PemK is a growth inhibitor from Pseudomonadota, the toxin of a bacterial toxin-antitoxin system. The site studied here combined a loop bearing aromatic and basic side chains with a neighbouring, partly hydrophobic patch of strands. The binder was a nanobody of 112 residues. Nothing was tested at the bench; all structures and effects on binding were computed.

Target sequence: MNAVLRRGDIVLVALPGDFGKPRPALVIQADAFLANAPSVTMALITTTQSEARLFRVEVSPTAENGLRAPSFVMCDKVVSHLPDRVRARIGALDPEQVTRVDEGLRIWLGLI

Starting nanobody: EVQLVESGGGLVQAGGSLRLSCVASGITVSDADLAWYRQPPGNERDWVATIVDDQTYYADSVKGRFTVSRDNAKNTLYLQMNSLEPEDTATYYCWDFDRKIWGQGTLVTVSS

The predicted pose of the binder on its target:
């Protein structure tokens, strides 16, 4: 990955295992900790419909975010993987939606 | 028995195009999560492109030049490769993420 990742970037990440299935994910790690980091912390993104709207944030596809279908950022599916598991940066989530994800993470993690 | 059979490789001049095919048996391509990988001579297999949940993702090195598609009537996954470069020289493999099955590969050689 030659681009510097930032919080709010949407990436394609390969799940654990040999040649694991890559999925879109939102980088939720603070920018200060992303350079030369031993890991990248992300919230997984799904197209599966969800009624858990307090901690699953709906995102419409745009050219800027790189998503191709209506999706949900899953604040309940937080993962940390080696940087080499990040296969591509496919876009970035707009700041308003990052704020909604922040709220979902606080709710899910009990940090309110 | 599940099988994936790649074809369509060959020798092509830089700037040229090829379409690779991955014919599946024992699975339905429209229901499968599949990928294209490539192995340059003397190197490890590198991710090229993925189709998961009807969404397609591409490595940065091929984005805008390669396109994945499916023909459900022929149970076939395609990789359309345009604007080929010598660095695209590799054996190309089809991969089924869930069943962990590779095809035999098809060789693509791009000459200067």
């Amino acid at each position: 990955m030659n681009a510097v990742l930032r919080r709010g970037d949407i990436v394609l990440v390969a799940l654990p295992g040999d040649f694991g299935k890559p999925r879109p994910a939102l980088v939720i790690q603070a920018d200060a900790f992303l350079a030369n980091a031993p890991s990248v912390t992300m919230a997984l993104i799904t197209t599966t419909q969800s009624e858990a709207r307090l901690f699953r944030v709906e995102v419409s596809p745009t050219a800027e975010n790189g998503l191709r279908a209506p999706s949900f950022v899953m604040c309940d599916k937080v993962v940390s993987h080696l940087p080499d598991r990040v296969r591509a940066r496919i876009g970035a989530l707009d700041p308003e939606q990052v704020t909604r994800v922040d709220e979902g993470l606080r709710i899910w993690l009990g940090l309110i | 028995e599940v099988q994936l059979v790649e074809s369509g490789g060959g020798l092509v001049q830089a700037g040229g195009s090829l379409r690779l095919s991955c014919v599946a048996s024992g699975i339905t391509v429209s229901d499968a999560d599949l990928a294209w990988y490539r192995q340059p001579p003397g190197n490890e297999r590198d991710w090229v492109a993925t189709i998961v949940d009807d969404q397609t993702y591409y490595a940065d090195s091929v984005k805008g030049r390669f396109t994945v598609s499916r023909d459900n009537a022929k149970n076939t996954l395609y990789l359309q490769m345009n604007s080929l470069e010598p660095e695209d020289t590799a054996t190309y493999y089809c991969w089924d993420f869930d069943r962990k099955i590779w095809g035999q590969g098809t060789l693509v050689t791009v000459s200067s």

Numbering ran sequentially along each chain, without an antibody scheme. In the starting model, target Phe19 lay among binder Tyr37, Arg45, Trp95, Phe97 and Trp102, while target Lys21 formed salt bridges with binder Asp33 and Asp98. The nanobody's second complementarity-determining region (CDR2) and framework Trp47 covered the strands, and CDR2 also reached target Arg68. All mutations were made in the nanobody, whose starting sequence was the first running best.

## Variant 1: positions 33 and 97

The first variant was p.Asp33Ala + p.Phe97Tyr. Asp33 in CDR1 had paired with target Lys21, and Phe97 in CDR3 had lain along the target loop from Phe19 to Pro22. For predicted binding, the combination was harmful. No reliable pose emerged, so new contacts could not be read. Loss of the salt bridge was a plausible cause, though the two effects could not be separated.

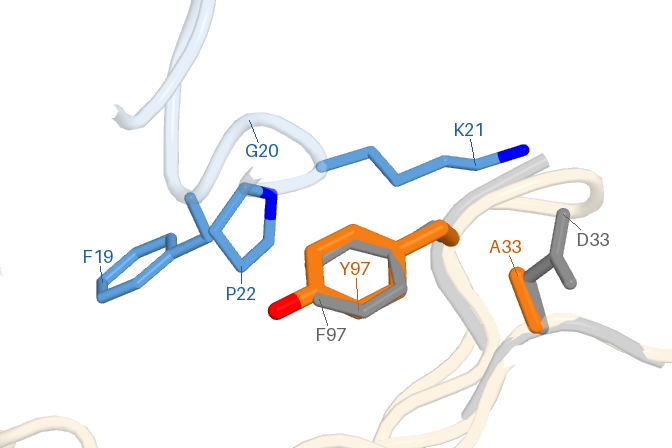
Close-up of p.Asp33Ala + p.Phe97Tyr on the earlier pose, with old side chains gray, new ones orange, and target Phe19, Gly20, Lys21 and Pro22 blue. These views use one predicted model apiece and draw its polar contacts as dashes; some don't hold up in repeat predictions, and the text doesn't count them.

## Variant 2: positions 52 and 97

In p.Val52Phe + p.Phe97Asp, CDR2 Val52, which rested against target Lys21, was enlarged, and the ring covering the target loop became a carboxylate. Introduced into this binder, the pair was a large setback for modelled binding. The complex could not be placed with confidence. Aspartate probably supplied too little nonpolar surface, and the added bulk at 52 may have crowded the lysine.

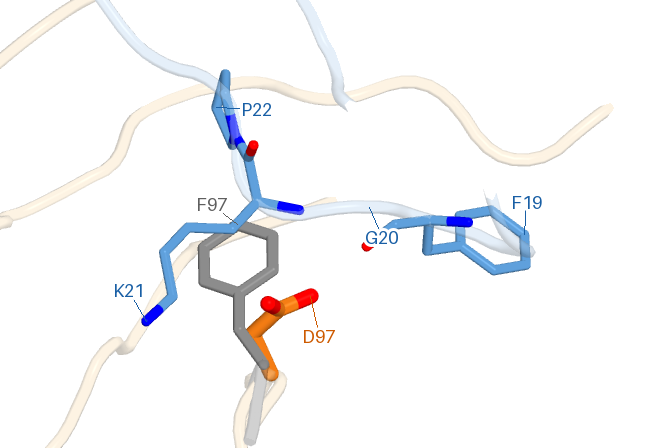
The mutation p.Phe97Asp beside target Phe19, Gly20, Lys21 and Pro22.

## Variant 3: positions 55 and 97

Next, p.Gln55Glu + p.Phe97Ile put an acid where CDR2 Gln55 had touched target Arg68, and a branched side chain in place of the loop-covering ring. The result was a steep decline in predicted binding, with no dependable pose. Glutamate could in principle complement arginine, so suspicion fell more on isoleucine, which is hydrophobic but has no flat face.

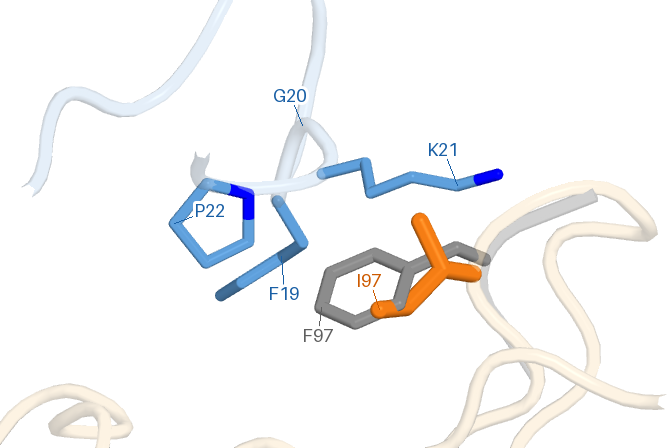
Target residues Phe19 to Pro22 around p.Phe97Ile.

## Variant 4: positions 58 and 97

The pair p.Tyr58Asp + p.Phe97Leu altered CDR2 Tyr58, which only grazed target Ala88, and again the ring along target Phe19 to Pro22. Checked in silico, it looked like a major downgrade. No trustworthy contacts were obtained. Together with isoleucine, leucine suggested that hydrophobicity alone was insufficient at 97, although each had come with a second mutation.

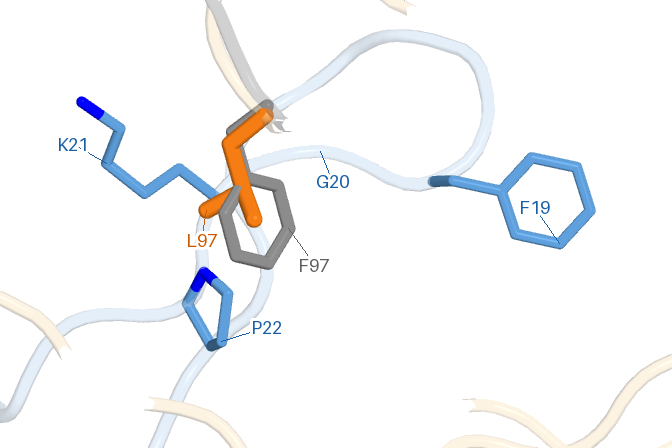
A view of p.Phe97Leu with target residues Phe19 to Pro22.

## Variant 5: positions 33 and 57

With p.Asp33Tyr + p.Tyr57Leu, an acidic partner of target Lys21 became aromatic, and leucine replaced the CDR2 ring resting on target Leu12 and Ile90. The computed consequence was greatly weakened binding. The pose was uncertain, but removal of the charge at 33 was a likely contributor, as in the first variant.

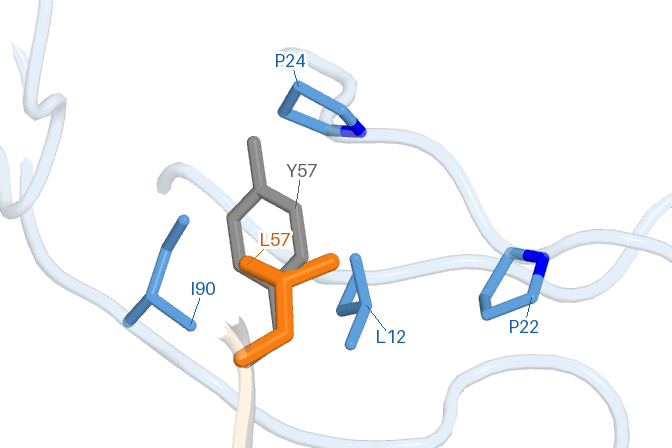
The mutation p.Tyr57Leu among target Leu12, Pro22, Pro24 and Ile90.

## Variant 6: positions 57 and 58

Adjacent CDR2 tyrosines changed in p.Tyr57Met + p.Tyr58Phe. The first had covered target Leu12 and Ile90, and the second had brushed target Ala88. According to the prediction, this variant bound better than the running best, and both mutations were carried forward.

The pose shifted, and Met57 met target Leu12, Pro22, Arg87 and Ala88. Phe58 made no persistent contact, and binder Gln55 lost its packing against target Arg68. Flexible methionine may have followed the uneven surface better than a rigid ring, although neither mutation was tested alone.

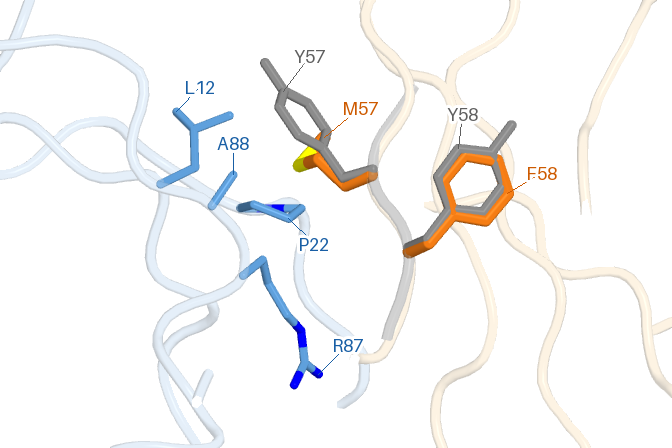
The pair p.Tyr57Met + p.Tyr58Phe with target Leu12, Pro22, Arg87 and Ala88.

## Variant 7: positions 57 and 98

In p.Met57Ile + p.Asp98Tyr, the new methionine on the target strands was exchanged along with CDR3 Asp98, a partner of target Lys21. For binding to the target, this was predicted to be very harmful, and no pose was convincing. Tyrosine could not reproduce the salt bridge, and the shorter isoleucine may have lacked methionine's reach.

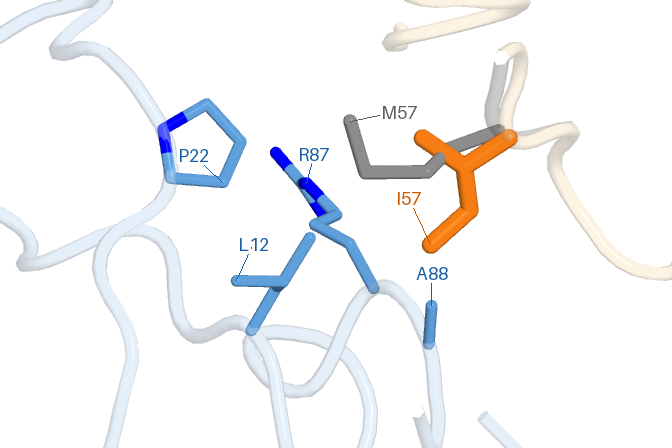
Target Leu12, Pro22, Arg87 and Ala88 around p.Met57Ile.

## Variant 8: positions 52 and 55

Two acids entered CDR2 through p.Val52Asp + p.Gln55Asp. Val52 had leaned on target Lys21, while Gln55 only skimmed target Leu12, Arg68 and Ile90. In this binder, the pair was a severe setback for computed binding and left the pose unresolved. It created four consecutive aspartates, whose mutual repulsion and cost of desolvation may have outweighed any attraction to the basic residues opposite.

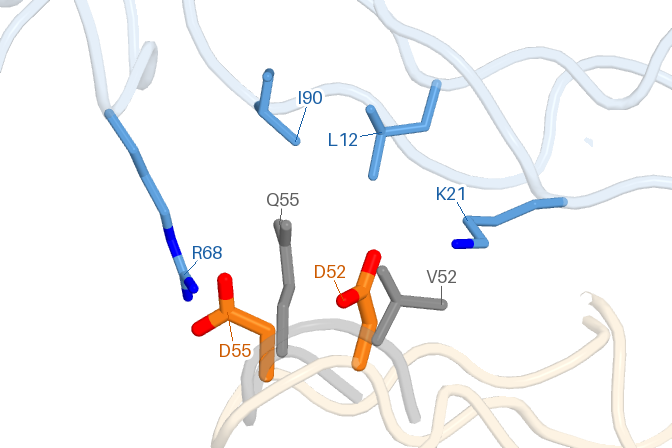
The pair p.Val52Asp + p.Gln55Asp near target Leu12, Lys21, Arg68 and Ile90.

## Variant 9: positions 58 and 95

The next mutations were p.Phe58Leu + p.Trp95Arg. Phe58 had no regular partner, whereas CDR3 Trp95 both packed against target Phe19 and hydrogen-bonded to its backbone. Introducing them brought a sharp decline in predicted binding. No reliable geometry remained, but the likelier cause was the loss of tryptophan, whose indole offers a broad nonpolar face and a hydrogen-bond donor in one rigid group.

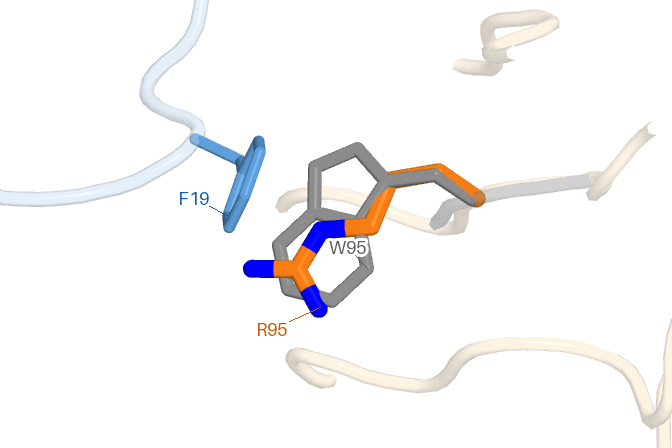
The mutation p.Trp95Arg beside target Phe19.

## Variant 10: positions 52 and 97

The pair p.Val52Leu + p.Phe97Tyr lengthened the side chain against target Lys21 and added a hydroxyl to the ring along target Phe19 to Pro22. In silico it looked like an upgrade, and it became the running best.

Leu52 and Tyr97 kept their predecessors' partners, while binder framework Asp60 gained a hydrogen bond to the backbone of target Met1. A snugger fit was possible, but the unchanged local contacts did not explain the gain. Tyrosine's acceptability here pointed toward p.Asp33Ala as the liability in the first variant.

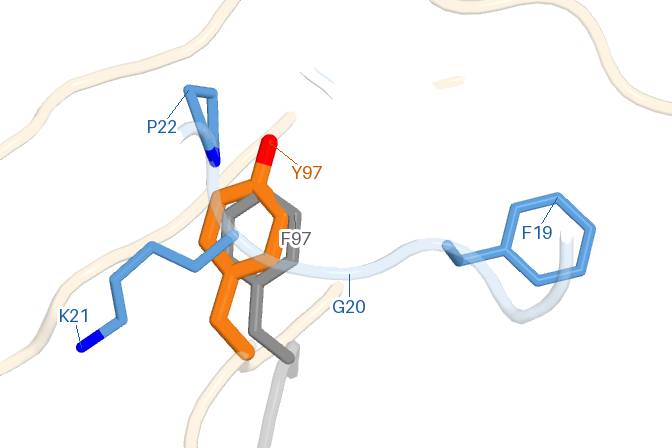
A view of p.Phe97Tyr with target Phe19, Gly20, Lys21 and Pro22.

## Variant 11: positions 52 and 97

In p.Leu52Ile + p.Tyr97Ile, isoleucine replaced both the leucine against target Lys21 and the tyrosine along the target loop. The modelled consequence was much weaker binding, without a settled pose. This again fitted a need for an aromatic ring at 97, though branching near the backbone at 52 might also have mattered.

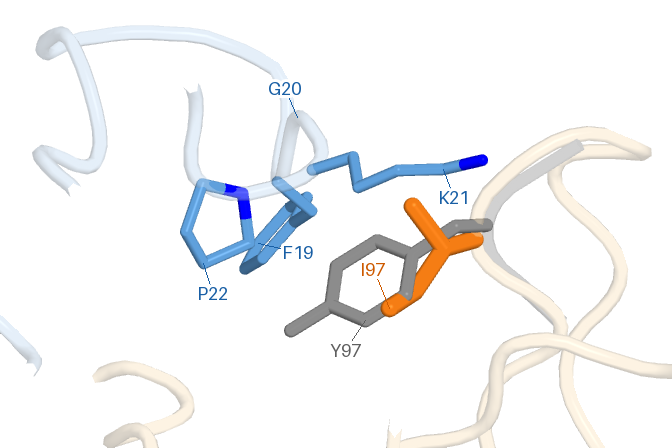
The mutation p.Tyr97Ile alongside target residues Phe19 to Pro22.

## Variant 12: positions 54 and 97

By this stage CDR2 Asp54 formed a salt bridge with target Arg68. The pair p.Asp54Asn + p.Tyr97Gly neutralized it and removed the side chain covering target Phe19 to Pro22. According to the prediction, the variant bound far worse than the running best. Its contacts could not be assigned, but it presumably gave up both an ion pair and a broad packing surface.

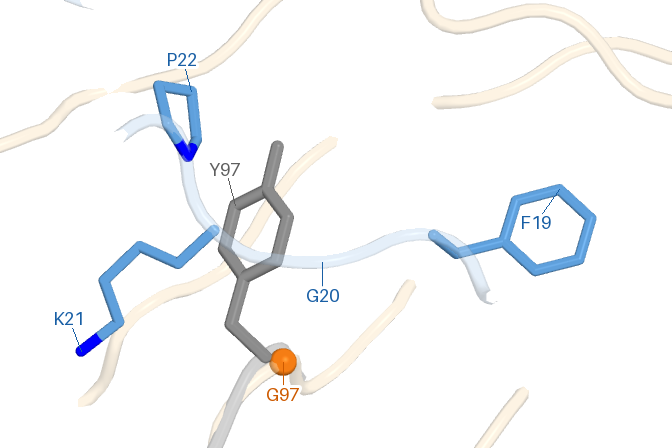
Target residues Phe19 to Pro22 beside p.Tyr97Gly.

## Variant 13: positions 53 and 55

The mutations p.Asp53Pro + p.Gln55Ile both lay in CDR2. Asp53 had packed against target Arg68 and formed a salt bridge with it, while Gln55 lightly touched target Leu12, Ala88, Arg89 and Ile90. For predicted binding, the pair was beneficial, and both mutations were retained.

Pro53 had no lasting target contact, and Ile55 only grazed target Leu12, Ala88 and Ile90, but binder Thr50 regained packing against target Pro22. The benefit may have been indirect: proline could have restrained CDR2 while Asp54 remained available to the arginine. Alternatively, isoleucine may have suited its nonpolar surroundings.

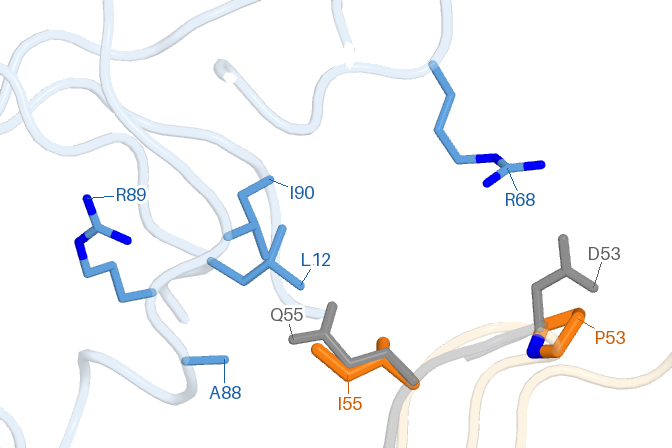
The pair p.Asp53Pro + p.Gln55Ile with target Leu12, Arg68, Ala88, Arg89 and Ile90.

## Variant 14: positions 33 and 52

Two neighbours of target Lys21 changed in p.Asp33Thr + p.Leu52Ile, one that had paired with its charge and one that had packed against it. In this binder, they were a large setback for expected binding, and no pose could be trusted. Threonine's hydroxyl was probably a poor substitute for a carboxylate, although isoleucine at 52 had now featured in two unfavorable variants.

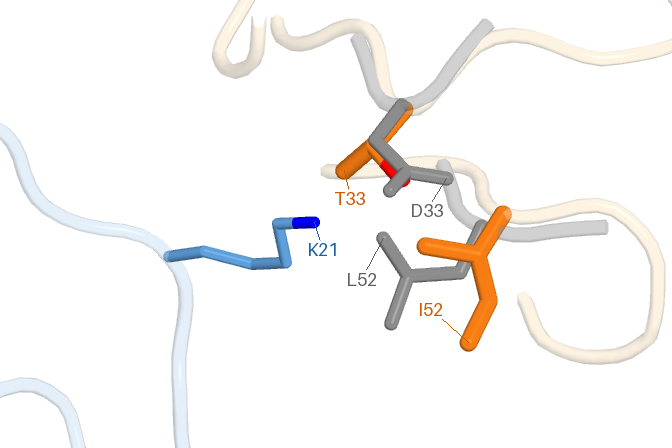
Target Lys21 with p.Asp33Thr + p.Leu52Ile.

## Variant 15: positions 52 and 57

The pair p.Leu52Val + p.Met57Tyr restored two starting residues. Leu52 had contacted target Lys21, and Met57 target Leu12, Arg87 and Ala88. What followed was a pronounced decline in modelled binding, with no secure pose. Both residues had been accommodated at the start, so the remodelled CDR2 may have come to depend on leucine's length, methionine's flexibility, or both.

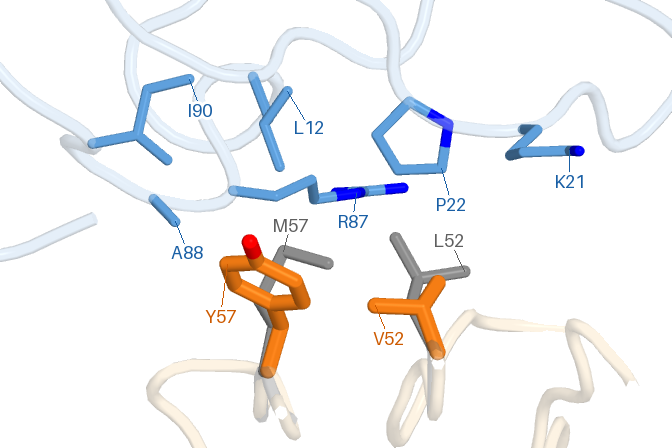
The pair p.Leu52Val + p.Met57Tyr among target Leu12, Lys21, Pro22, Arg87, Ala88 and Ile90.

## Variant 16: positions 54 and 98

In p.Asp54Arg + p.Asp98Gly, the acids paired with target Arg68 and Lys21, respectively, were replaced. Examined computationally, the variant looked like a substantial downgrade. Its placement was uncertain, but the chemistry offered a simple reading: two salt bridges were gone, and a positive charge had been introduced near the target's arginine.

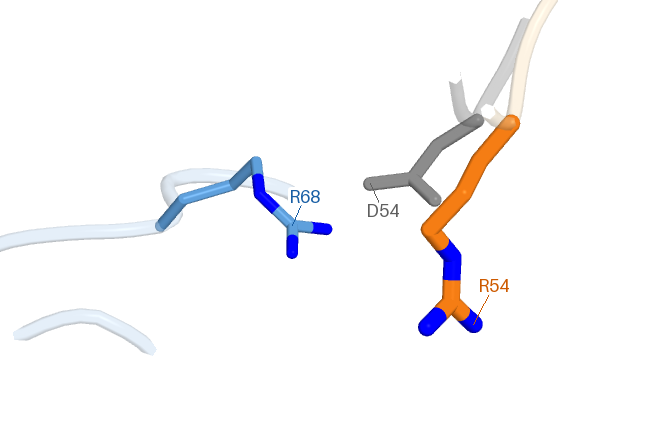
The mutation p.Asp54Arg beside target Arg68.

## Variant 17: positions 55 and 57

The pair p.Ile55Asp + p.Met57Leu faced the strands, where Ile55 had skimmed target Leu12, Ala88 and Ile90, and Met57 had covered target Leu12, Arg87 and Ala88. The predicted consequence was weakened binding.

Asp55 found no consistent partner, and Leu57 packed only against target Ala88. Branched leucine apparently could not span the patch as methionine had, though the added charge at 55 may have shared the responsibility.

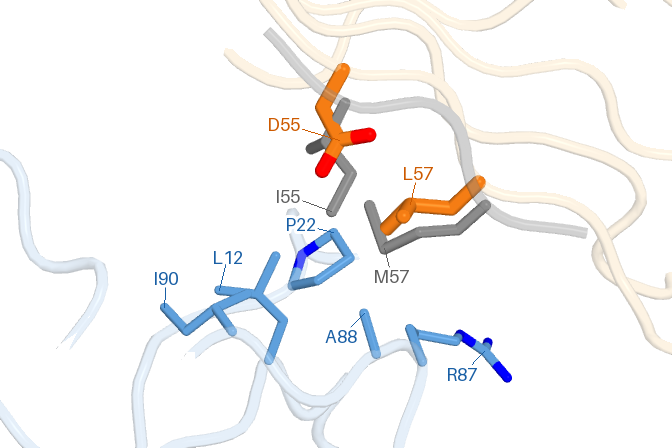
A view of p.Ile55Asp + p.Met57Leu with target Leu12, Pro22, Arg87, Ala88 and Ile90.

## Variant 18: positions 33 and 52

With p.Asp33Asn + p.Leu52Arg, an acid paired with target Lys21 became an amide, and the leucine against that lysine became basic. The model had this variant binding far worse than the running best and gave no firm pose. Asparagine kept aspartate's shape without its charge, and arginine probably added repulsion and bulk.

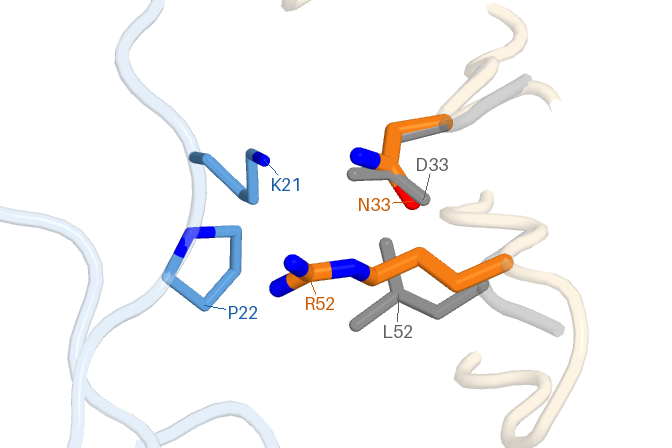
Target Lys21 and Pro22 with p.Asp33Asn + p.Leu52Arg.

## Variant 19: positions 54 and 98

The pair p.Asp54Gln + p.Asp98Trp placed neutral residues where aspartates had engaged target Arg68 and Lys21. For computed binding, it was strongly harmful, and the new contacts could not be established. No positive charge had been added this time, which suggested that losing the acids was costly in itself, although tryptophan's size could have contributed.

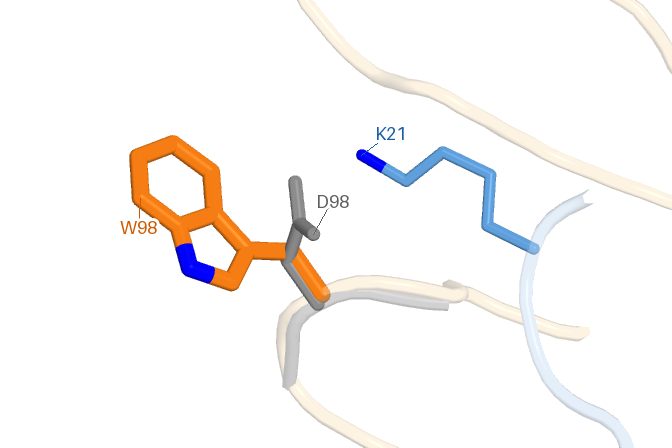
The mutation p.Asp98Trp beside target Lys21.

## The resulting design and the site's preferences

The overall best was variant 13, which carried p.Val52Leu + p.Asp53Pro + p.Gln55Ile + p.Tyr57Met + p.Tyr58Phe + p.Phe97Tyr. It was predicted to bind far better than the starting nanobody, with moderate confidence in the modelled interface.

Final nanobody: EVQLVESGGGLVQAGGSLRLSCVASGITVSDADLAWYRQPPGNERDWVATILPDITMFADSVKGRFTVSRDNAKNTLYLQMNSLEPEDTATYYCWDYDRKIWGQGTLVTVSS

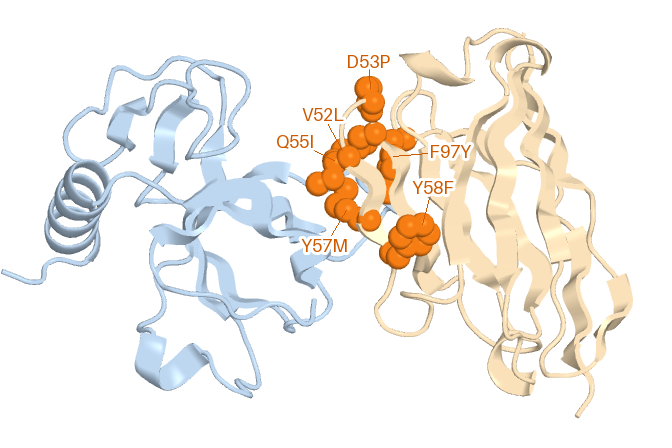
The whole final complex, with the target pale blue, the binder pale orange, and side chains differing from the start as orange spheres.

The predictions favored a largely aromatic enclosure for target Phe19, built from binder Tyr37, Arg45, Trp95, Tyr97 and Trp102, of which only 95 and 97 were varied. Target Lys21 was best served by aspartates at binder positions 33 and 98, with leucine at 52 alongside. Binder Asp54 complemented target Arg68, and flexible Met57 spanned target Leu12, Arg87 and Ala88. Binder Trp47, Thr50 and Asp60, never mutated, added contacts with target Arg87, Pro22 and Met1, respectively.

Because mutations came in pairs, each single-position preference remained an inference, and not every salt bridge was needed, as the replacement of binder Asp53 showed. The predictions disfavored variants that lost the acids at 33, 54 or 98, lost the ring at 95 or 97, or placed a charge at 52, an acid at 55 or a branched side chain at 57. They favored a binder that met the target's loop with rings, its basic residues with well-placed acids, and its strands with a pliable nonpolar side chain.